# Shaping a minibinder against amidophosphoribosyltransferase

The target is amidophosphoribosyltransferase from Veillonellaceae, possibly just one domain of it: MTMLYPSLCPGCGSSLLWGETWCNACRRQWGMGRRIQRTSAIPHVDSVYCVASYRGPVGRGLRRLKYRRHLGNQKAWQELLDSFPFIDRLCVYSFVMPIPLVWQRQAERGFNQSEWLFRPWAKRQGICWLDGLQRIRKTQEQYGLKRKARQENLKSAFAMKGSFTKAIYGKKIILVDDIYTTGATMEACASVLKKHGASTVTGLVVASNAP

The starting design is a 94-residue minibinder with four helices: SSLTKEEYNKIFDQFEKNFVELVKPYLSEEDAKEKFNELTNADDLDEQLEILDKYFKERFGFTDDEVDELFFQYEQVVFRFELAILQANYAKEQ

In silico complex, binder last:
Amino acid sequence: MTMLYPSLCPGCGSSLLWGETWCNACRRQWGMGRRIQRTSAIPHVDSVYCVASYRGPVGRGLRRLKYRRHLGNQKAWQELLDSFPFIDRLCVYSFVMPIPLVWQRQAERGFNQSEWLFRPWAKRQGICWLDGLQRIRKTQEQYGLKRKARQENLKSAFAMKGSFTKAIYGKKIILVDDIYTTGATMEACASVLKKHGASTVTGLVVASNAP
Amino acid sequence: SSLTKEEYNKIFDQFEKNFVELVKPYLSEEDAKEKFNELTNADDLDEQLEILDKYFKERFGFTDDEVDELFFQYEQVVFRFELAILQANYAKEQ
Repeated sequence: MTMLYPSLCPGCGSSLLWGETWCNACRRQWGMGRRIQRTSAIPHVDSVYCVASYRGPVGRGLRRLKYRRHLGNQKAWQELLDSFPFIDRLCVYSFVMPIPLVWQRQAERGFNQSEWLFRPWAKRQGICWLDGLQRIRKTQEQYGLKRKARQENLKSAFAMKGSFTKAIYGKKIILVDDIYTTGATMEACASVLKKHGASTVTGLVVASNAP
Repeated sequence: SSLTKEEYNKIFDQFEKNFVELVKPYLSEEDAKEKFNELTNADDLDEQLEILDKYFKERFGFTDDEVDELFFQYEQVVFRFELAILQANYAKEQ
């Protein structure tokens, strides 16, 4: 059983030749890995990096992965993550830590997209994976887009898992997620880590459009 | 919450205006506001995508790629709203 379905480009869904991971057109549109200019509203996040642009095929691929369950090409995503040009700035960090799942359906299945993407990467970089945070509000308390909805206080939405509070003291931590948008969730997580004595908290995401 | 209802509603009104502008090629202002209300009353982004997917495919014949581009643009409108809320709350805490 060596022939299944052909690999598909994560960005456009086209069939790939043997050994390919992204079609050439989509590969050329990854964008450059870079440090993001973050807003002043996220003071506990020391820096943020992205591997790629969210506009274009990487963003399409991430939406397909998240919302349409297109899980078939993990090698393509690992190649993208390995293209990140600033690993020398991050390899001295003690932990790679995922932002907790916020989607009810993903949480119910136990699938964490950030873990699927970044845990193999962390292993290849020799950085310890630590799933040290938990969300303490249910996803049913969606502070939403509704005019009448209560605003969610994200400062209270996350906590350290009790067994890891001492492990992070004085440590440099990479928080990982699939995209960076406003930084609100990342800031809430970073605030908890800093409260427990983390020295540095740096965000790393697959993609962003932030300048 | 550090924002008053009036402050929140002002930012929310801009969110609605941005959505109306996004869908202006396809929908009248009245229809856009109805769709906006449906989207903002949805439980999560998955449901919002389903709403947009069904509506634009059935009414305008959108392909999957056209729905994805529309959803990407809708995400930017949502992110601008969320950023405005984040920044307003931060400013009041200073």

In the starting model, the binder spans several neighboring patches of the target. Helix 1 lies against the target's L145–R147 loop. Helix 3 and the beginning of helix 4 meet a target helix bearing R63, R64, Y67 and R68. The rest of helix 4 runs past the target's T181–A184 segment toward S40 and A41.

All structures here are computed, as is every verdict on whether a substitution helps, harms or preserves binding; nothing is measured.

## 1. What does L45S + F71I + F72A + E82Q do?

L45S + F71I + F72A + E82Q is predicted to weaken binding severely. Before the change, binder L45 in helix 3 rests on target Y67. In helix 4, F71 covers target R63 and Y67, F72 lies against target Y54, R55 and R63, and E82 grazes target L145 and T182.

The variant cannot be placed reliably on the target, so its contacts are unknown. Removing a leucine and two aromatic rings plausibly costs too much packing surface, but no single substitution can be blamed. The starting sequence remains the working design.

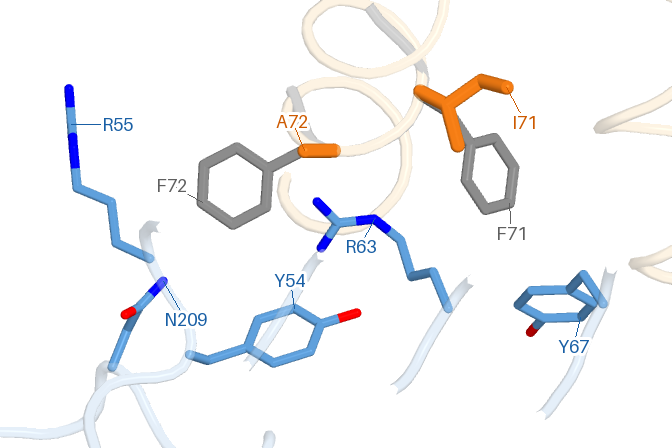
F72A and F71I laid onto the earlier pose near target Y54, R55, R63 and Y67, with old side chains gray, new ones orange and target residues blue. These views use one predicted model apiece and draw its polar contacts as dashes; only those that persist from model to model count as bonds in the text.

## 2. How does E75N fare?

With E75N, predicted affinity decreases sharply. Binder E75, in helix 4, forms a salt bridge with target R63 and both touches and hydrogen-bonds to target Y54.

Asparagine is shorter and neutral, so it cannot supply the charge pair and may not reach the tyrosine. That explanation is an inference, since this variant also lacks a trustworthy pose. E75 stays.

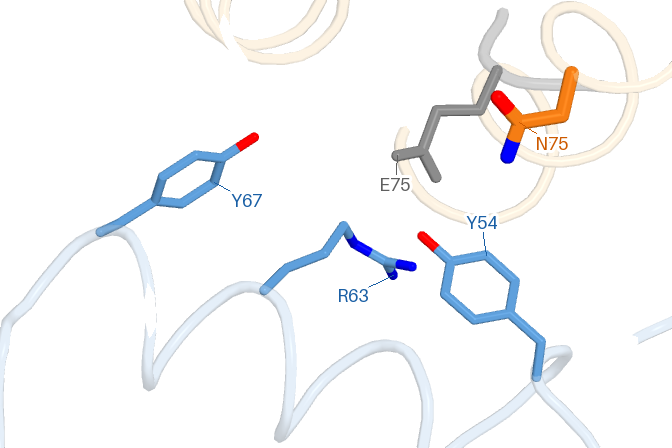
E75N beside target Y54, R63 and Y67.

## 3. What happens with L3Q?

L3Q scores below the working design and is dropped. Position 3 lies in a loop near the binder's N-terminus, where neither leucine nor glutamine keeps in touch with the target.

The differences appear elsewhere. Binder Y8 loses its hydrogen bond to the backbone of target K146, and both Y8 and F12 come off target R147. Binder D46 and I85 gain contacts with target R105 and A149, respectively, but these apparently do not compensate. The leucine may help position helix 1.

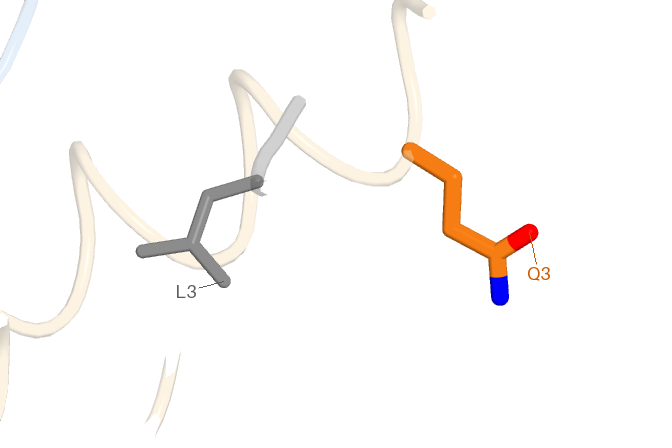
L3Q with the old binder laid onto the new pose and no target residue near enough to draw.

## 4. What is the effect of F15V?

F15V is predicted to weaken binding. Binder F15 reaches from helix 1 to target L145, whereas valine makes no lasting contact. Binder Y8 also slips off target R147, and binder N89 loses its hydrogen bond to target Q151.

New contacts form around helix 3, including a salt bridge from binder D46 to target K66, without rescuing the design. Valine is still hydrophobic, so the likely problem is its short reach. F15 is retained.

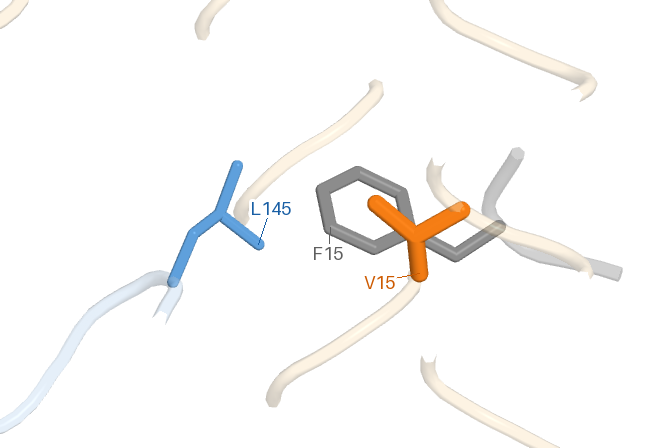
F15V next to target L145.

## 5. Does D53E make a difference?

D53E leaves predicted affinity about the same. Binder D53, in helix 3, forms a salt bridge with target R68, while the longer glutamate only brushes that arginine. Binder T40 and V78 also lose contact with target L145, and the bond from binder N89 to target Q151 disappears.

These losses do not explain the level result, though the preserved negative charge may still attract R68. The working design keeps D53.

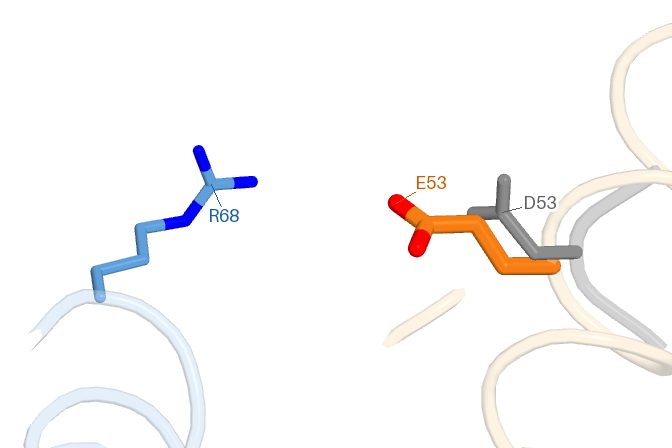
D53E alongside target R68.

## 6. What comes of Y90F?

Y90F scores about level with the working design and is not adopted. Near the end of helix 4, binder Y90 leans on target S40 and A41 and hydrogen-bonds to the S40 backbone.

Phenylalanine preserves the ring contacts but has no hydroxyl for the bond. In this pose the hydroxyl seems to add little, perhaps because water is an equally good partner for that backbone.

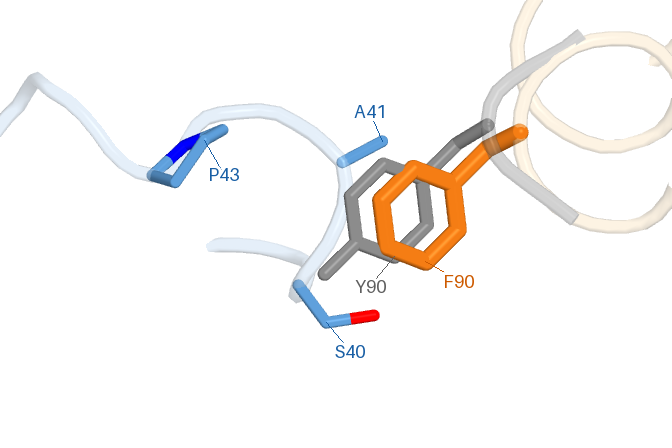
Y90F near target S40, A41 and P43.

## 7. How does I85V compare?

Predicted binding is essentially unchanged by I85V. Binder I85, in helix 4, only skims target Q151, and the smaller valine has no consistent target contact. The hydrogen bond between binder N89 and target Q151 is lost again.

This suggests that both the isoleucine's extra carbon and that bond are peripheral. The working design stays as it is.

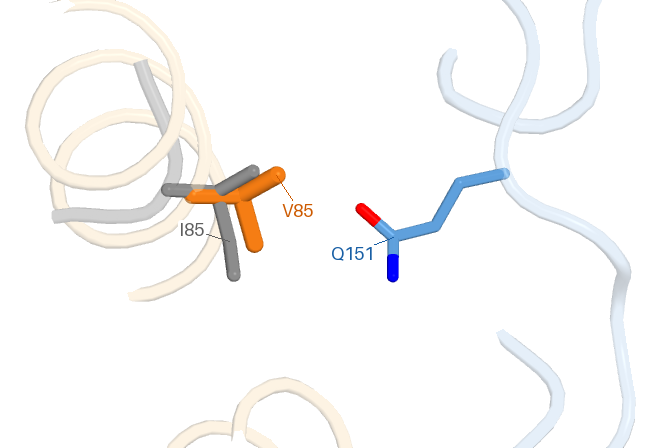
I85V with target Q151.

## 8. What does D43Y change?

D43Y is predicted neither to strengthen nor to weaken binding appreciably. From a binder loop, D43 lightly touches target Q142, and the tyrosine makes a similarly faint contact with target G144. Binder D44 and E50 gain salt bridges to target R105, with no evident benefit.

A large ring generally pays off when it is buried, and this one appears to find little to cover. It is not carried forward.

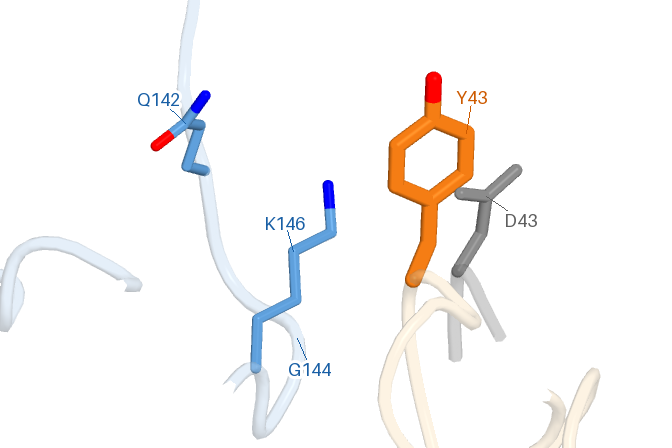
D43Y near target Q142, G144 and K146.

## 9. Where does F81L land?

F81L scores on a par with the working design. Binder F81, in helix 4, sits against target L145, while leucine makes only glancing contact with G144 and L145.

Meanwhile, binder I85 settles on target Y143 and binder E50 pairs with target R105. These gains may offset the thinner packing, or the ring may simply be dispensable. F81 remains.

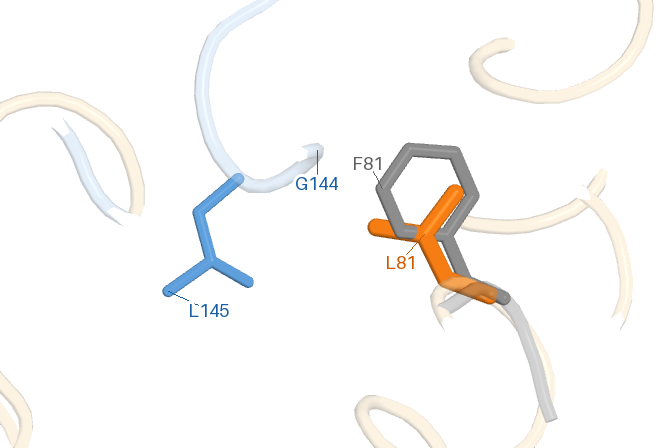
F81L beside target G144 and L145.

## 10. What happens with V78I?

V78I is predicted to strengthen binding and becomes part of the working design. Both valine and isoleucine at this helix 4 position press against target L145. Elsewhere, binder D44 gains a salt bridge to target R105, and binder N89 gives up its bond to target Q151.

Isoleucine keeps valine's branched, hydrophobic character and adds a carbon, which plausibly fills the space beside L145 more snugly. The new salt bridge is a less likely explanation, since it also appears with D43Y to no advantage.

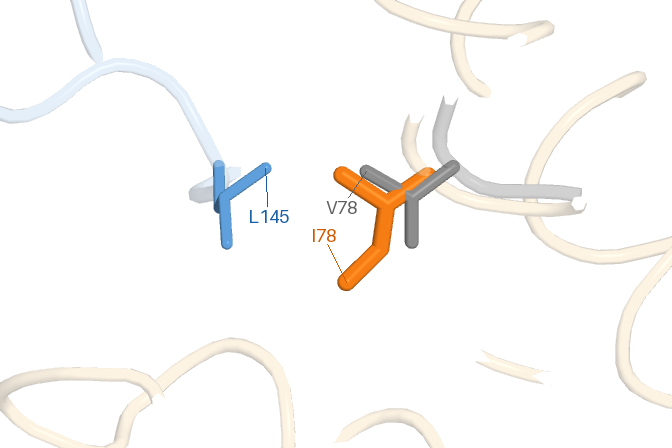
V78I next to target L145.

## 11. How does L45Q fare?

L45Q scores about the same as the working design, which now carries I78. Binder L45 lies against target Y67. Glutamine maintains that contact and adds a hydrogen bond to the tyrosine, while binder F79 picks up contact with target T182.

The new bond may only repay the cost of drawing a polar amide out of water. The working design keeps L45.

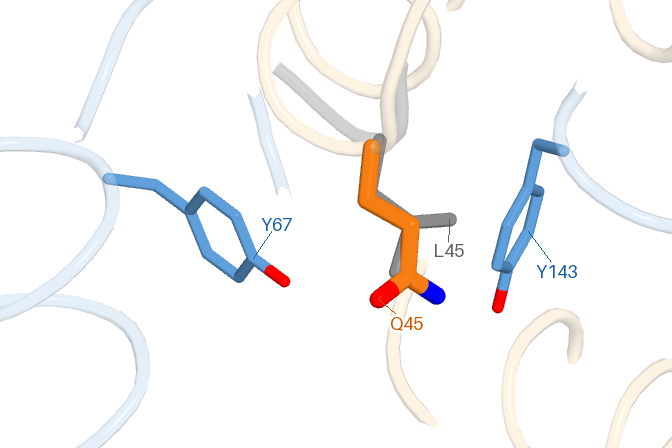
L45Q near target Y67 and Y143.

## 12. What is the effect of F79E?

Predicted affinity increases with F79E, and it joins V78I in the working design. Binder F79, in helix 4, rests on target T181. Glutamate instead hydrogen-bonds to the side chains of target T181 and T182 and the backbone of T182 and G183, while nestling against T182 and A184.

Threonine hydroxyls and backbone NH groups are natural partners for a carboxylate, and a phenyl ring cannot satisfy them. That match probably drives the gain, although the whole pose also shifts. Binder D64 gains a salt bridge to target R68, binder D68 trades its salt bridge with target R63 for packing, and binder L45 and D46 leave target Y67.

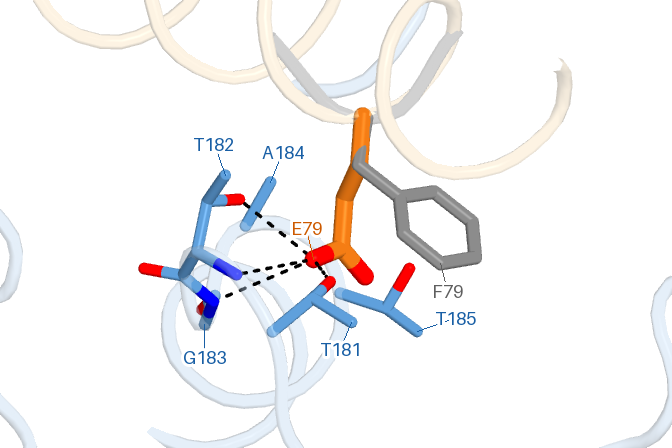
F79E with the old binder laid onto the new pose, beside target T181, T182, G183, A184 and T185.

## 13. What does E82L do?

E82L leaves predicted affinity roughly where it is. In the shifted pose, binder E82 in helix 4 lies against target L154, whereas leucine just grazes target A184.

Binder E79 gains hydrogen bonds to the backbone of target A184 and T185, and binder L83 meets target T182. However, binder D46 loses a salt bridge to target R69. Gains and losses may cancel, and the working design is unchanged.

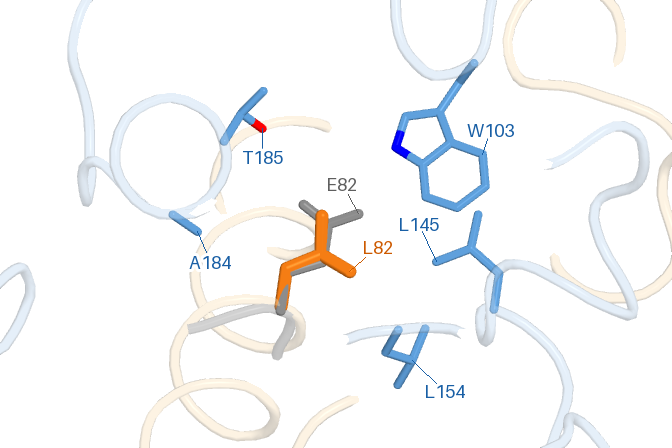
E82L among target W103, L145, L154, A184 and T185.

## 14. How does F71M compare?

F71M scores about even with the working design and is not adopted. Binder F71 now touches both Y67 and W103 of the target, and methionine keeps only Y67. Neighboring binder F72 gains packing against Y67 and a hydrogen bond to it from its own backbone, while the bridge from binder D46 to target R69 is lost.

A flexible hydrophobic side chain seems an adequate substitute for the ring in this pose.

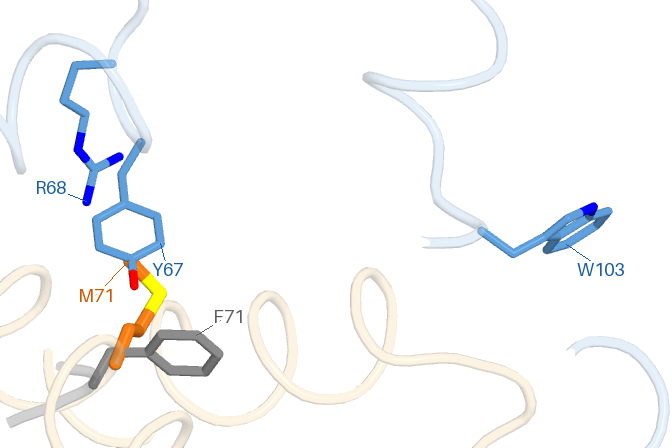
F71M near target Y67, R68 and W103.

## 15. What comes of L45Q + F71M + Q76E + E82L?

L45Q + F71M + Q76E + E82L is predicted to strengthen binding, and all four substitutions enter the working design. Binder position 45 goes from touching target V102 and W103 to W103 alone. Binder M71 holds target Y67 but releases W103. In helix 4, E76 rests on target T181 just as Q76 does, and L82 keeps the contact with target L154 while adding Y143.

Elsewhere, binder L83 meets target T182 and binder Y90 meets target K155. Binder E79 exchanges its bonds to target T181 and the T182 backbone for a bond to the A184 backbone.

L45Q, F71M and E82L are each neutral alone, although the L45Q comparison predates the pose shift. Q76E is never tested alone. The gain could reflect its negative charge near a basic target, the leucine's fuller packing, or cooperation among the substitutions.

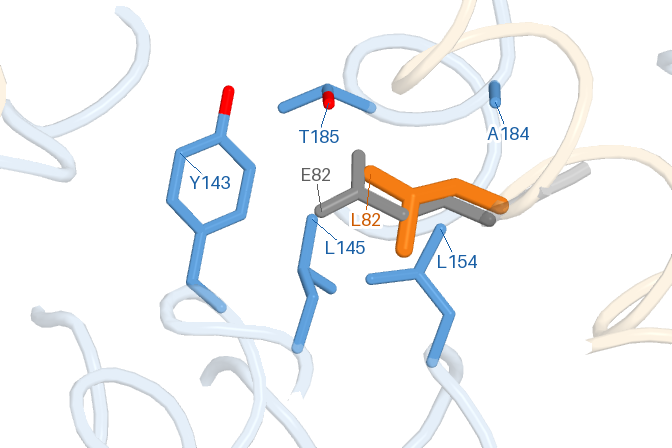
E82L with target Y143, L145, L154, A184 and T185.

## What does this target want from a binder?

The best design carries L45Q + F71M + Q76E + V78I + F79E + E82L, scores far above the start and has a confidently predicted interface: SSLTKEEYNKIFDQFEKNFVELVKPYLSEEDAKEKFNELTNADDQDEQLEILDKYFKERFGFTDDEVDELMFQYEEVIERFLLAILQANYAKEQ

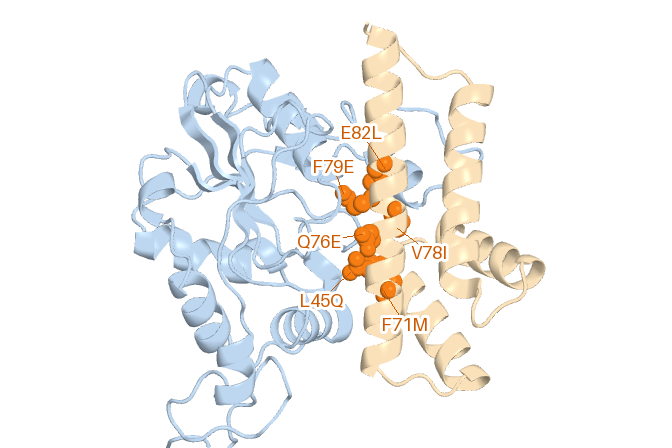
The whole final complex, with the target pale blue, the binder pale orange and side chains that differ from the start as orange spheres.

The predictions favor a hydrophobic enclosure around target L145, built from binder F12, F15, T40, I78 and F81. Reach appears to matter: phenylalanine is preferred over valine at 15, and isoleucine over valine at 78, while 81 tolerates leucine. Binder Y8 and D13 hold the adjoining target K146 and R147.

At the target's T181–T185 segment, they favor a hydrogen-bond acceptor, with glutamate preferred over phenylalanine at binder position 79. Leucines at 82, 83 and 86 pack around it in the final model.

Along the target's basic helix, the favored design mixes acids with nonpolar packing. Binder D53, D64 and D68 pair with target R68, E69 with target R63, and E75 now with target K66. Binder L49 and M71 cover target Y67, while F72 lies on target Y54, I179 and T181.

The predictions argue against replacing binder E75 with a short neutral residue, shrinking F15, or stripping bulk from positions 45, 71 and 72 together. They also favor keeping L3, although it sits outside the interface. Positions 43, 53, 85 and 90 tolerate the substitutions tried in the starting pose, but show no predicted gain from them.